Biochemist: The target is a GP-PDE domain-containing protein, with the sequence MQIFAHRGSSGTRPENTLPAFAEAVRIGVDGIELDVQLTKDQQVIVMHDETVDRTTDGKGAIIDKTLAEIKKLNAGSWFDERYSSTKVPTLKEVVDLLVARNYRGILGIELKTDKEAYPGIEEKVSALMTSQQWPFTYWYSSFNMDTLERIYALEPQTRIDFIMDKADVPPLVFEKTEIQGIHPNIEWVWANAEEIAAFDLAIRPWTVNKKEDVKRCIDCQVTGIFTDFPEMAMDIKRSYRGKK

The starting minibinder is SKELEKELKKLTVEELNEFVDKLEKEYEELAPYIKDEGKKIIAQSAISVLKSLIEFPLEPNPKGSAAGIVDDVFMSHLNQLLDVLKEGKEEKQ

Folding the sequences together gives this model.
């Protein structure tokens, strides 16, 4: 079972920031997940929400701000004052950090286009990710099927996964051979526990933060998990043998 | 074997951090004169990587020495930043 650091080691560092990603690399996770958004001036930044209000000292929508305005924000003190110098990263800052730290796992890149369309985000993200060879592998994920189709057209050799926030898998997911995996809510896994091992898709639920839920996911034979606590989850992966 | 690399390796971690902070301040002063957005993105990324390597070194650094941090990876990002700063000074005139 693969362990993905959800927005980095976000239970111990501010989510979607360089400290959270550096900690995930130190832990030796199988994968790192992050969320990308597009600024007013067409720069790709890493943040989960469409507004800056929850994870910074600022207010308002990302799409209404330039990168220069975003870079003035404190992205760490909301979590802990130790991170008061932490800023919102660009996708380039994250990938350069991962190279510098010799990260060789998986980078899952979520395109946040289900609320804001962000025209041009697929081209901007793909242009960066195809600009060089990386020592790590990467894939794309989204709640928005149109986004997945657009970025697959740009990178037909790159994996795409569909993210679900509802109970049922859309029938279209099974019809599209280019979709190799799903990221369901954990409750969908519990509802389908006996069928998981026979699924013809990679299954990686979110968000798996409790020790007992990590063990249960191993028993269900999911492909991987997204967790805010990757060190705890890695420790269980190493010690837990599962049920027969 | 660069002369700057040798000088930086003589520093403490605190002195190395002060050196990078000074370069960041210089970048912030020059940024309005840099027309190429790609160069600004490169400089921002280099600064972020350098700070991360100082704050969270790749290997244990019990001596608190810059020699345990300043390597080929560190110098690669530093040189990218210095190149952008040099071009920014030329554009400012």
């Amino acid at each position: 079972m693969q362990i993905f650091a959800h927005r980095g080691s976000s239970g111990t560092r501010p989510e979607n920031t360089l400290p959270a990603f550096a900690e995930a690399v130190r832990i030796g996770v199988d994968g790192i997940e992050l969320d990308v958004q597009l600024t007013k001036d067409q720069q790709v930044i890493v943040m989960h929400d469409e507004t800056v209000d929850r994870t910074t000292d600022g207010k308002g929508a990302i799409i209404d701000k330039t990168l220069a305005e975003i870079k003035k924000l404190n992205a760490g003190s909301w979590f802990d004052e130790r991170y008061s110098s932490t800023k919102v990263p660009t996708l380039k800052e994250v990938v350069d950090l991962l190279v510098a730290r010799n990260y060789r796992g998986i980078l899952g890149i979520e395109l946040k286009t289900d609320k804001e369309a962000y025209p041009g985000i697929e081209e901007k993200v793909s242009a960066l990710m195809t600009s060089q060879q990386w020592p790590f592998t990467y894939w794309y994920s989204s709640f928005n099927m149109d986004t997945l189709e657009r970025i697959y057209a740009l990178e037909p050799q790159t994996r795409i996964d569909f993210i679900m926030d509802k109970a049922d898998v859309p029938p279209l997911v099974f019809e599209k051979t280019e979709i190799q995996g799903i990221h369901p809510n954990i409750e969908w896994v519990w509802a389908n526990a006996e069928e998981i091992a026979a699924f013809d898709l990679a299954i990686r639920p979110w968000t798996v933060n409790k020790k007992e839920d990590v063990k249960r996911c191993i028993d269900c034979q999911v492909t991987g998990i997204f967790t805010d606590f990757p060190e705890m989850a890695m420790d269980i992966k190493r010690s837990y043998r599962g049920k027969k | 074997s660069k002369e700057l690399e040798k000088e930086l390796k003589k520093l403490t971690v605190e002195e190395l951090n002060e050196f990078v902070d000074k370069l960041e301040k210089e970048y912030e002063e020059l940024a309005p004169y840099i027309k190429d957005e790609g160069k600004k993105i490169i400089a921002q990324s280099a600064i972020s990587v350098l700070k991360s390597l100082i704050e969270f070194p790749l290997e244990p650094n019990p001596k608190g020495s810059a020699a345990g941090i300043v390597d080929d990876v560190f110098m690669s990002h530093l040189n990218q930043l210095l190149d952008v700063l040099k071009e920014g000074k030329e554009e400012k005139q």

Structural biologist: All the structures and binding effects we discuss are computed, not measured.

Biochemist: What does p.Gln44Phe/p.Val49Glu/p.Phe56Val do to the binder?

Structural biologist: Gln44 skims target Leu67, Lys71 and Glu93, Val49 rests against target Asp96, and Phe56's backbone hydrogen-bonds to target Arg101. The candidate ranks far worse, with no reliable placement. Glu49 might repel that aspartate, but the mutations' effects cannot be separated.

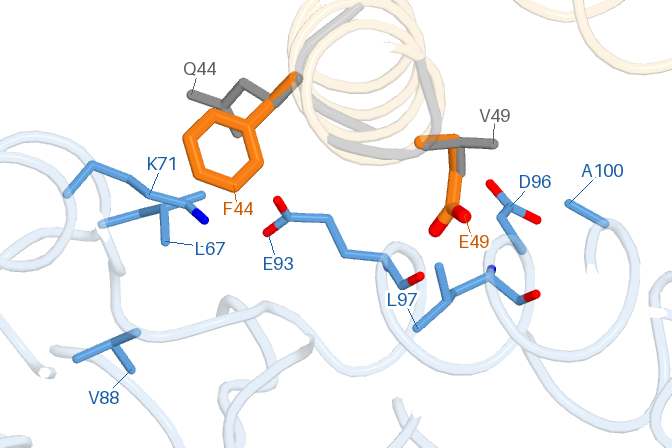
Binder p.Val49Glu/p.Gln44Phe overlaid on the parent pose, with old side chains gray, new ones orange and target residues, including Glu93 and Asp96, blue. Throughout, dashed lines are the polar contacts of just the one model drawn; the discussion ignores those that don't recur across predictions.

Biochemist: And p.Ser52Ala, in helix 3?

Structural biologist: Ser52 hydrogen-bonds to target Arg101 through both side chain and backbone. The mutation is predicted to improve binding and enters the parent sequence. Ala52 keeps the backbone bond, while binder Phe56 gains target Pro19 and Ala22, and binder Ser45 gains target Lys92. Alanine may steady the helix and let it sit closer.

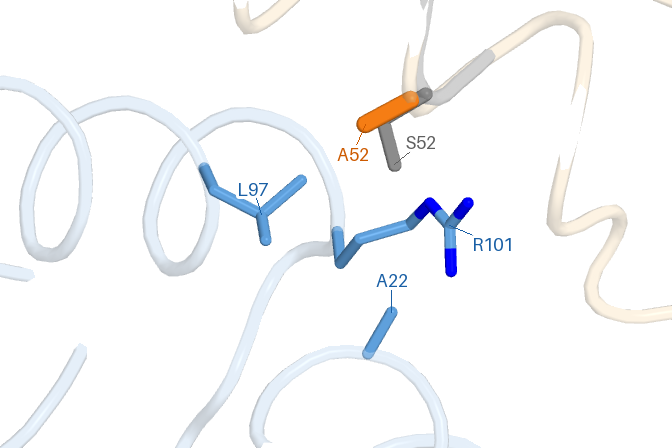
Binder p.Ser52Ala near target Ala22, Leu97 and Arg101.

Biochemist: What about p.Ser45Tyr?

Structural biologist: Ser45 lies against target Lys92 and Glu93 and hydrogen-bonds to target Asp96. Tyrosine is expected to reduce affinity sharply. No dependable complex emerges, perhaps because the rigid ring cannot fit there.

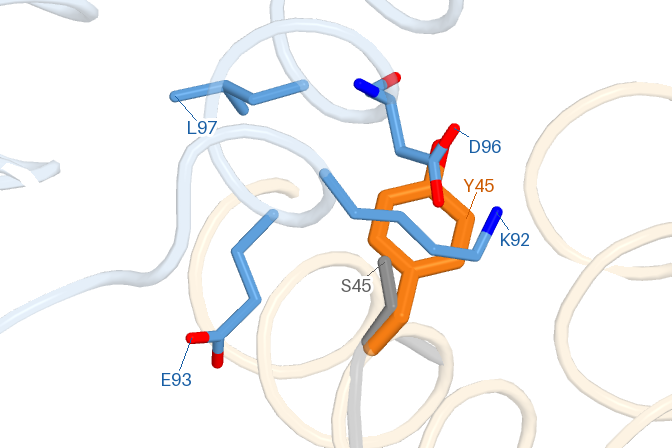
Binder p.Ser45Tyr overlaid on the parent pose, by target Lys92, Glu93 and Asp96.

Biochemist: How does p.Gln44Arg/p.Pro57Glu/p.Leu58Ala fare?

Structural biologist: Gln44 grazes target Leu67 and Glu93. In the binder's loop, Pro57 brushes target Arg101, and Leu58 nestles against target Arg26 and Arg101. This candidate ranks much worse, and its position is uncertain. Losing leucine's bulk or proline's rigidity could contribute.

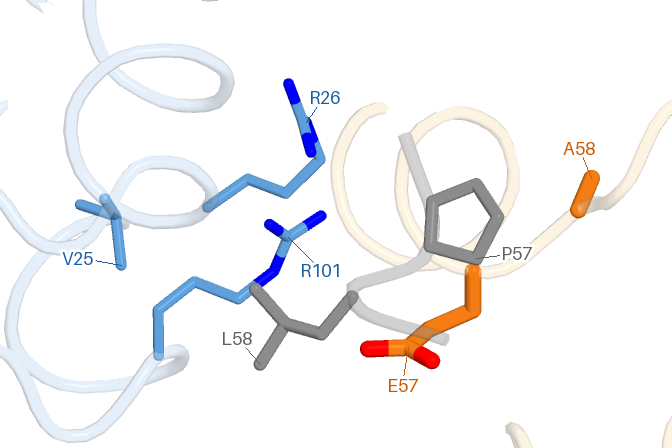
Binder p.Leu58Ala/p.Pro57Glu overlaid on the parent pose, near target Arg26 and Arg101.

Biochemist: And p.Leu58Asp alone?

Structural biologist: This replaces the leucine lying against both those arginines, and is predicted to weaken binding greatly. Asp58 still touches target Arg101 and forms a salt bridge with it, but loses target Arg26. An exposed charge pair apparently cannot replace nonpolar contact with the arginines' long carbon chains.

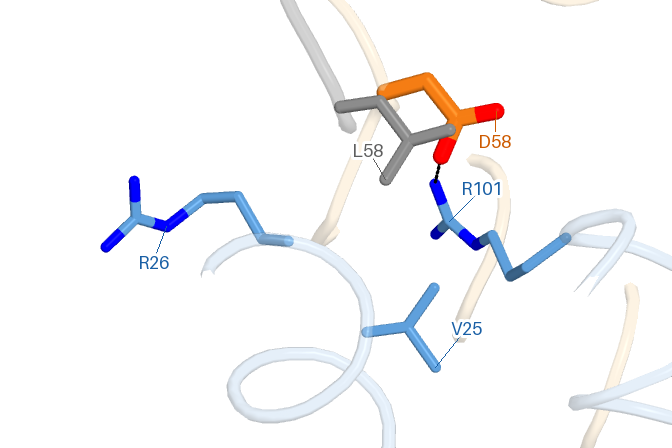
Binder p.Leu58Asp beside target Val25, Arg26 and Arg101.

Biochemist: What happens with p.Ser48Asp?

Structural biologist: Ser48, in helix 3, sits against target Glu93 and hydrogen-bonds to it. The candidate ranks far worse and cannot be placed reliably. Aspartate probably swaps a hydrogen-bond donor for a charge that repels the glutamate.

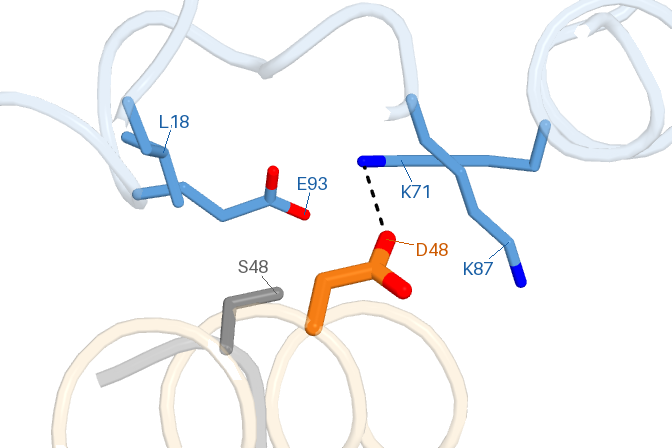
Binder p.Ser48Asp with target Leu18, Lys87 and Glu93.

Biochemist: Take p.Lys9Glu/p.Ser45Asp/p.Phe56Glu.

Structural biologist: Lys9, in helix 1, has no lasting target contact. Ser45 bonds to target Asp96, and Phe56 covers target Pro19 and Ala22. Together the mutations are predicted to impair binding severely, leaving the arrangement unresolved. Putting charge on that nonpolar patch is one plausible cause.

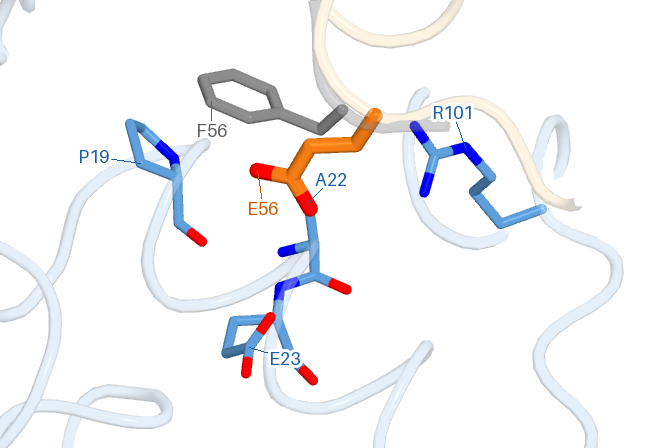
Binder p.Phe56Glu overlaid on the parent pose, near target Pro19, Ala22 and Glu23.

Biochemist: What about p.Gln44His/p.Phe56His/p.His77Arg?

Structural biologist: Gln44 is peripheral, Phe56 covers the same patch, and His77, in helix 4, just reaches target Asp96 and Ala100. This combination ranks much worse, without a trustworthy pose. Histidine may be too polar at 56, though the other mutations could matter as much.

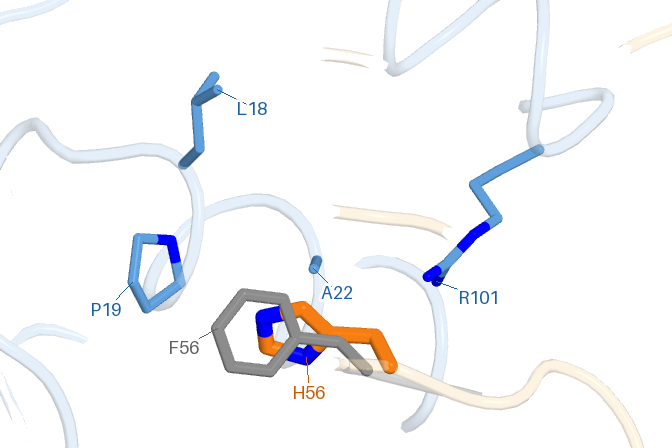
Binder p.Phe56His overlaid on the parent pose, by target Pro19, Ala22 and Arg101.

Biochemist: And p.Phe56Ser by itself?

Structural biologist: That removes the ring from target Pro19 and Ala22, and is expected to reduce affinity drastically. No convincing complex forms. Serine could still offer its backbone to target Arg101, so the ring itself seems important.

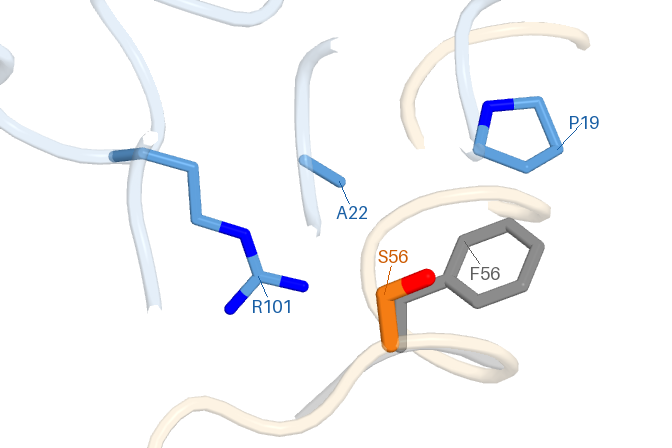
Binder p.Phe56Ser near target Pro19, Ala22 and Arg101.

Biochemist: What does p.Ser45Glu do?

Structural biologist: It replaces the serine bonded to target Asp96. The candidate ranks about level, so the parent sequence stays. Glu45 loses that bond but hydrogen-bonds to target Thr90 and still touches target Lys92 and Glu93. Binder Ile41 shifts from target Lys92 to Gln43 and Leu67, and binder Leu53 meets target Ala100. Unlike tyrosine, flexible glutamate apparently finds a compensating fit.

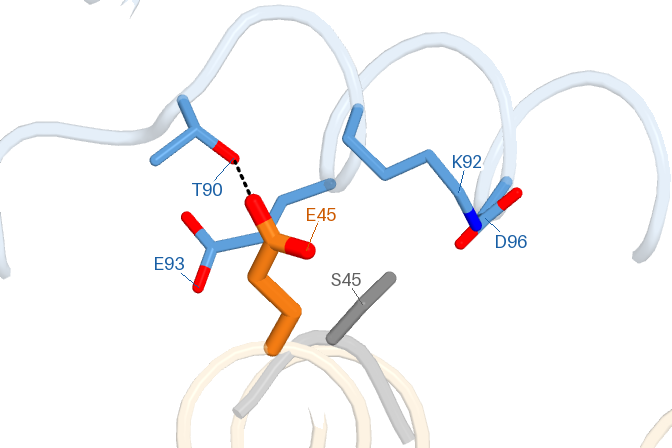
Binder p.Ser45Glu among target Thr90, Lys92, Glu93 and Asp96.

Biochemist: How about p.Ile42Glu/p.Phe56Tyr/p.Asn61Leu?

Structural biologist: Ile42 grazes target Lys92, Phe56 covers target Pro19 and Ala22, and the loop's Asn61 makes no consistent contact. The set is predicted to strengthen binding, and all three join the parent sequence. Tyr56 preserves the ring contacts and the backbone bond to target Arg101, Glu42 still only grazes the lysine, and Leu61 stays clear. The contacts explain no gain, and no single mutation can take credit.

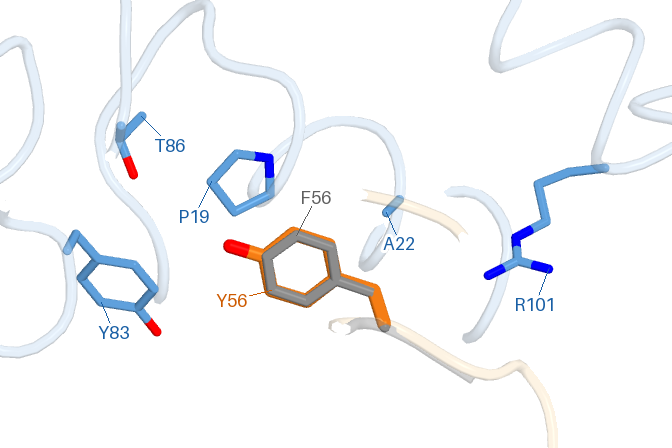
Binder p.Phe56Tyr with target Pro19, Ala22, Tyr83 and Arg101.

Biochemist: And p.Glu42Phe/p.Ser45Arg/p.Ser48Gly?

Structural biologist: Glu42 is marginal, while the serines hydrogen-bond to target Asp96 and Glu93, respectively. The candidate ranks far worse and has no dependable placement. Both hydroxyls disappear, and glycine may loosen helix 3, but the cause is not isolated.

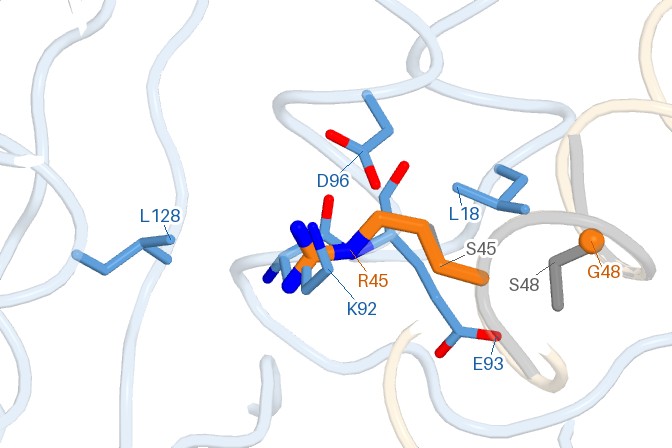
Binder p.Ser45Arg/p.Ser48Gly overlaid on the parent pose, facing target Lys92, Glu93 and Asp96.

Biochemist: What about p.Val73Met, in helix 4?

Structural biologist: Val73 rests on target Ala100. Methionine is predicted to impair binding. It keeps that contact and adds target Val99, while binder Ala52, Leu53 and His77 gain target Leu18, Ala100 and Asp96, respectively. Added contacts do not explain a loss; compact valine may simply fit with less strain.

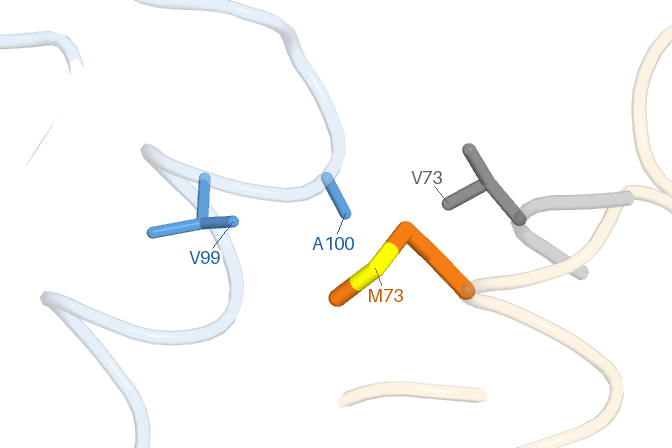
Binder p.Val73Met beside target Val99 and Ala100.

Biochemist: How does p.Ile41Tyr/p.Val49Arg/p.Leu58Trp do?

Structural biologist: Ile41 leans on target Lys92, Val49 on target Asp96, and Leu58 on target Arg26 and Arg101. A steep drop in affinity is expected, with the binder's position unresolved. Each replacement is larger, so crowding is plausible, even though arginine complements aspartate's charge.

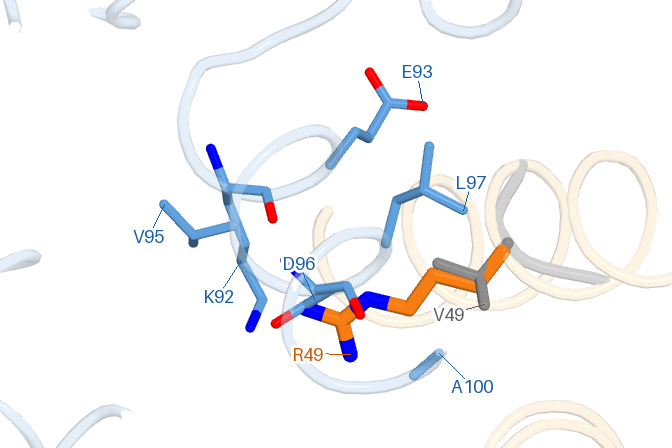
Binder p.Val49Arg overlaid on the parent pose, near target Glu93, Asp96 and Leu97.

Biochemist: And p.Gln44Phe on its own?

Structural biologist: Gln44 lightly brushes target Leu67 and Glu93. This candidate ranks worse. Phe44 only skims target Lys71 and Glu93, so the ring probably stays exposed, and a new salt bridge between binder Glu24 and target Lys87 does not compensate.

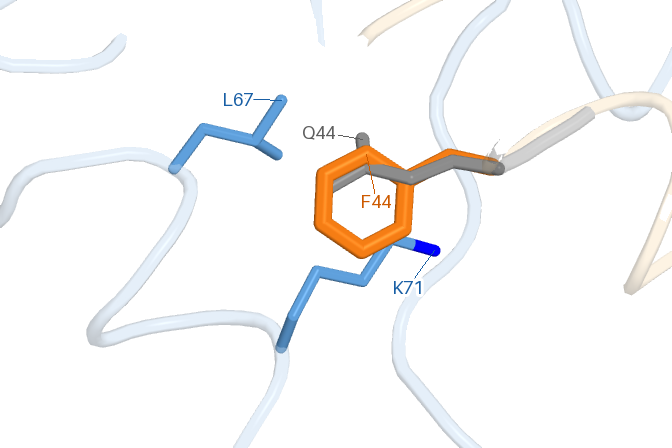
Binder p.Gln44Phe near target Leu67 and Lys71.

Biochemist: What of p.Gln44Asn/p.Ala52Asn/p.Leu53Glu?

Structural biologist: Gln44 sits at the rim, while in the current parent sequence Ala52 touches target Leu97 and Leu53 lies along target Arg101. The mutations are predicted to weaken binding greatly, and no reliable pose results. Polar groups at 52 and 53 may disrupt nonpolar packing, though neither appears alone.

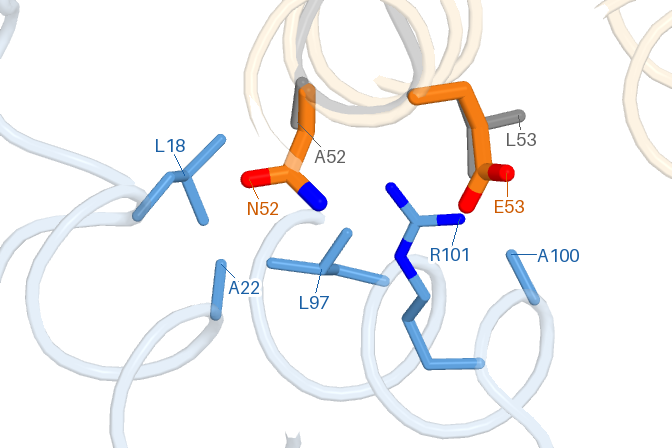
Binder p.Ala52Asn/p.Leu53Glu overlaid on the parent pose, by target Leu97, Ala100 and Arg101.

Biochemist: And p.His77Phe?

Structural biologist: His77 makes only glancing contact with target Asp96 and Ala100. Phenylalanine is expected to enhance affinity and is kept. It settles against both residues, and binder Val49 gains target Leu97. The more hydrophobic ring probably seals this part of the interface better.

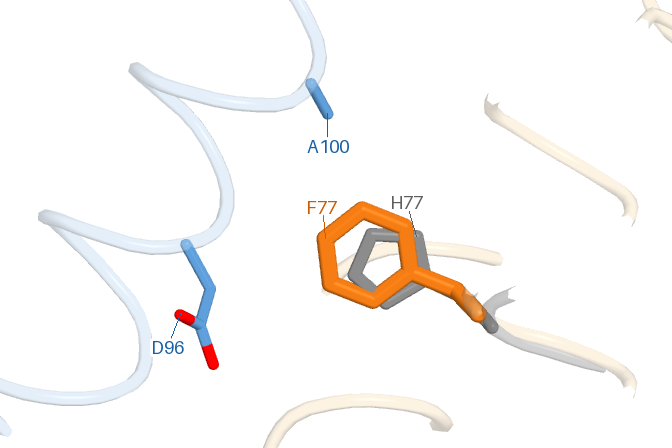
Binder p.His77Phe against target Asp96 and Ala100.

Biochemist: Which design is best overall?

Structural biologist: The one carrying p.Ile42Glu/p.Ser52Ala/p.Phe56Tyr/p.Asn61Leu/p.His77Phe. It ranks far better than the start, with a confidently predicted interface. Its sequence is SKELEKELKKLTVEELNEFVDKLEKEYEELAPYIKDEGKKIEAQSAISVLKALIEYPLEPLPKGSAAGIVDDVFMSFLNQLLDVLKEGKEEKQ

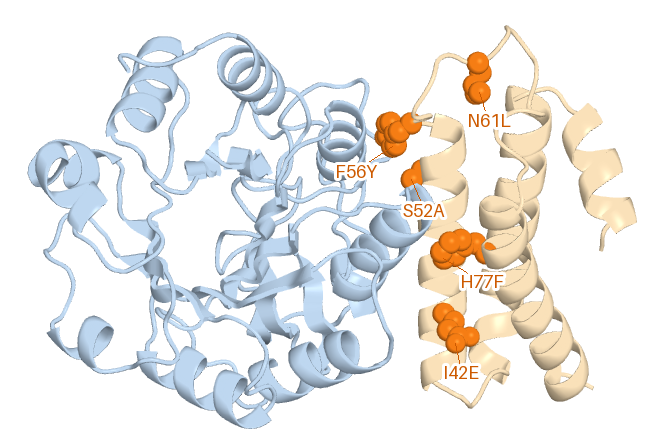
The final complex, with the target pale blue, the binder pale orange and side chains that differ from the start as orange spheres.

Biochemist: What does this target want from a binder?

Structural biologist: The predictions favor small hydrogen-bond donors at binder 45 and 48, facing target Asp96 and Glu93, though glutamate is tolerated at 45. Alanine is preferred to serine at 52. Nonpolar binder residues supply the surrounding contacts: Ile41 on target Lys92, Val49 on target Asp96 and Leu97, Leu53 on target Ala100 and Arg101, and Val73 and Phe77 around target Ala100. In the binder's loop, the predictions favor phenylalanine or tyrosine at 56, over target Pro19 and Ala22, and leucine at 58, against target Arg26 and Arg101.

They disfavor phenylalanine at binder 44, tyrosine at 45, aspartate at 48 or 58, serine at 56 and methionine at 73. On this charged surface, a snug fit appears to matter more than an extra salt bridge.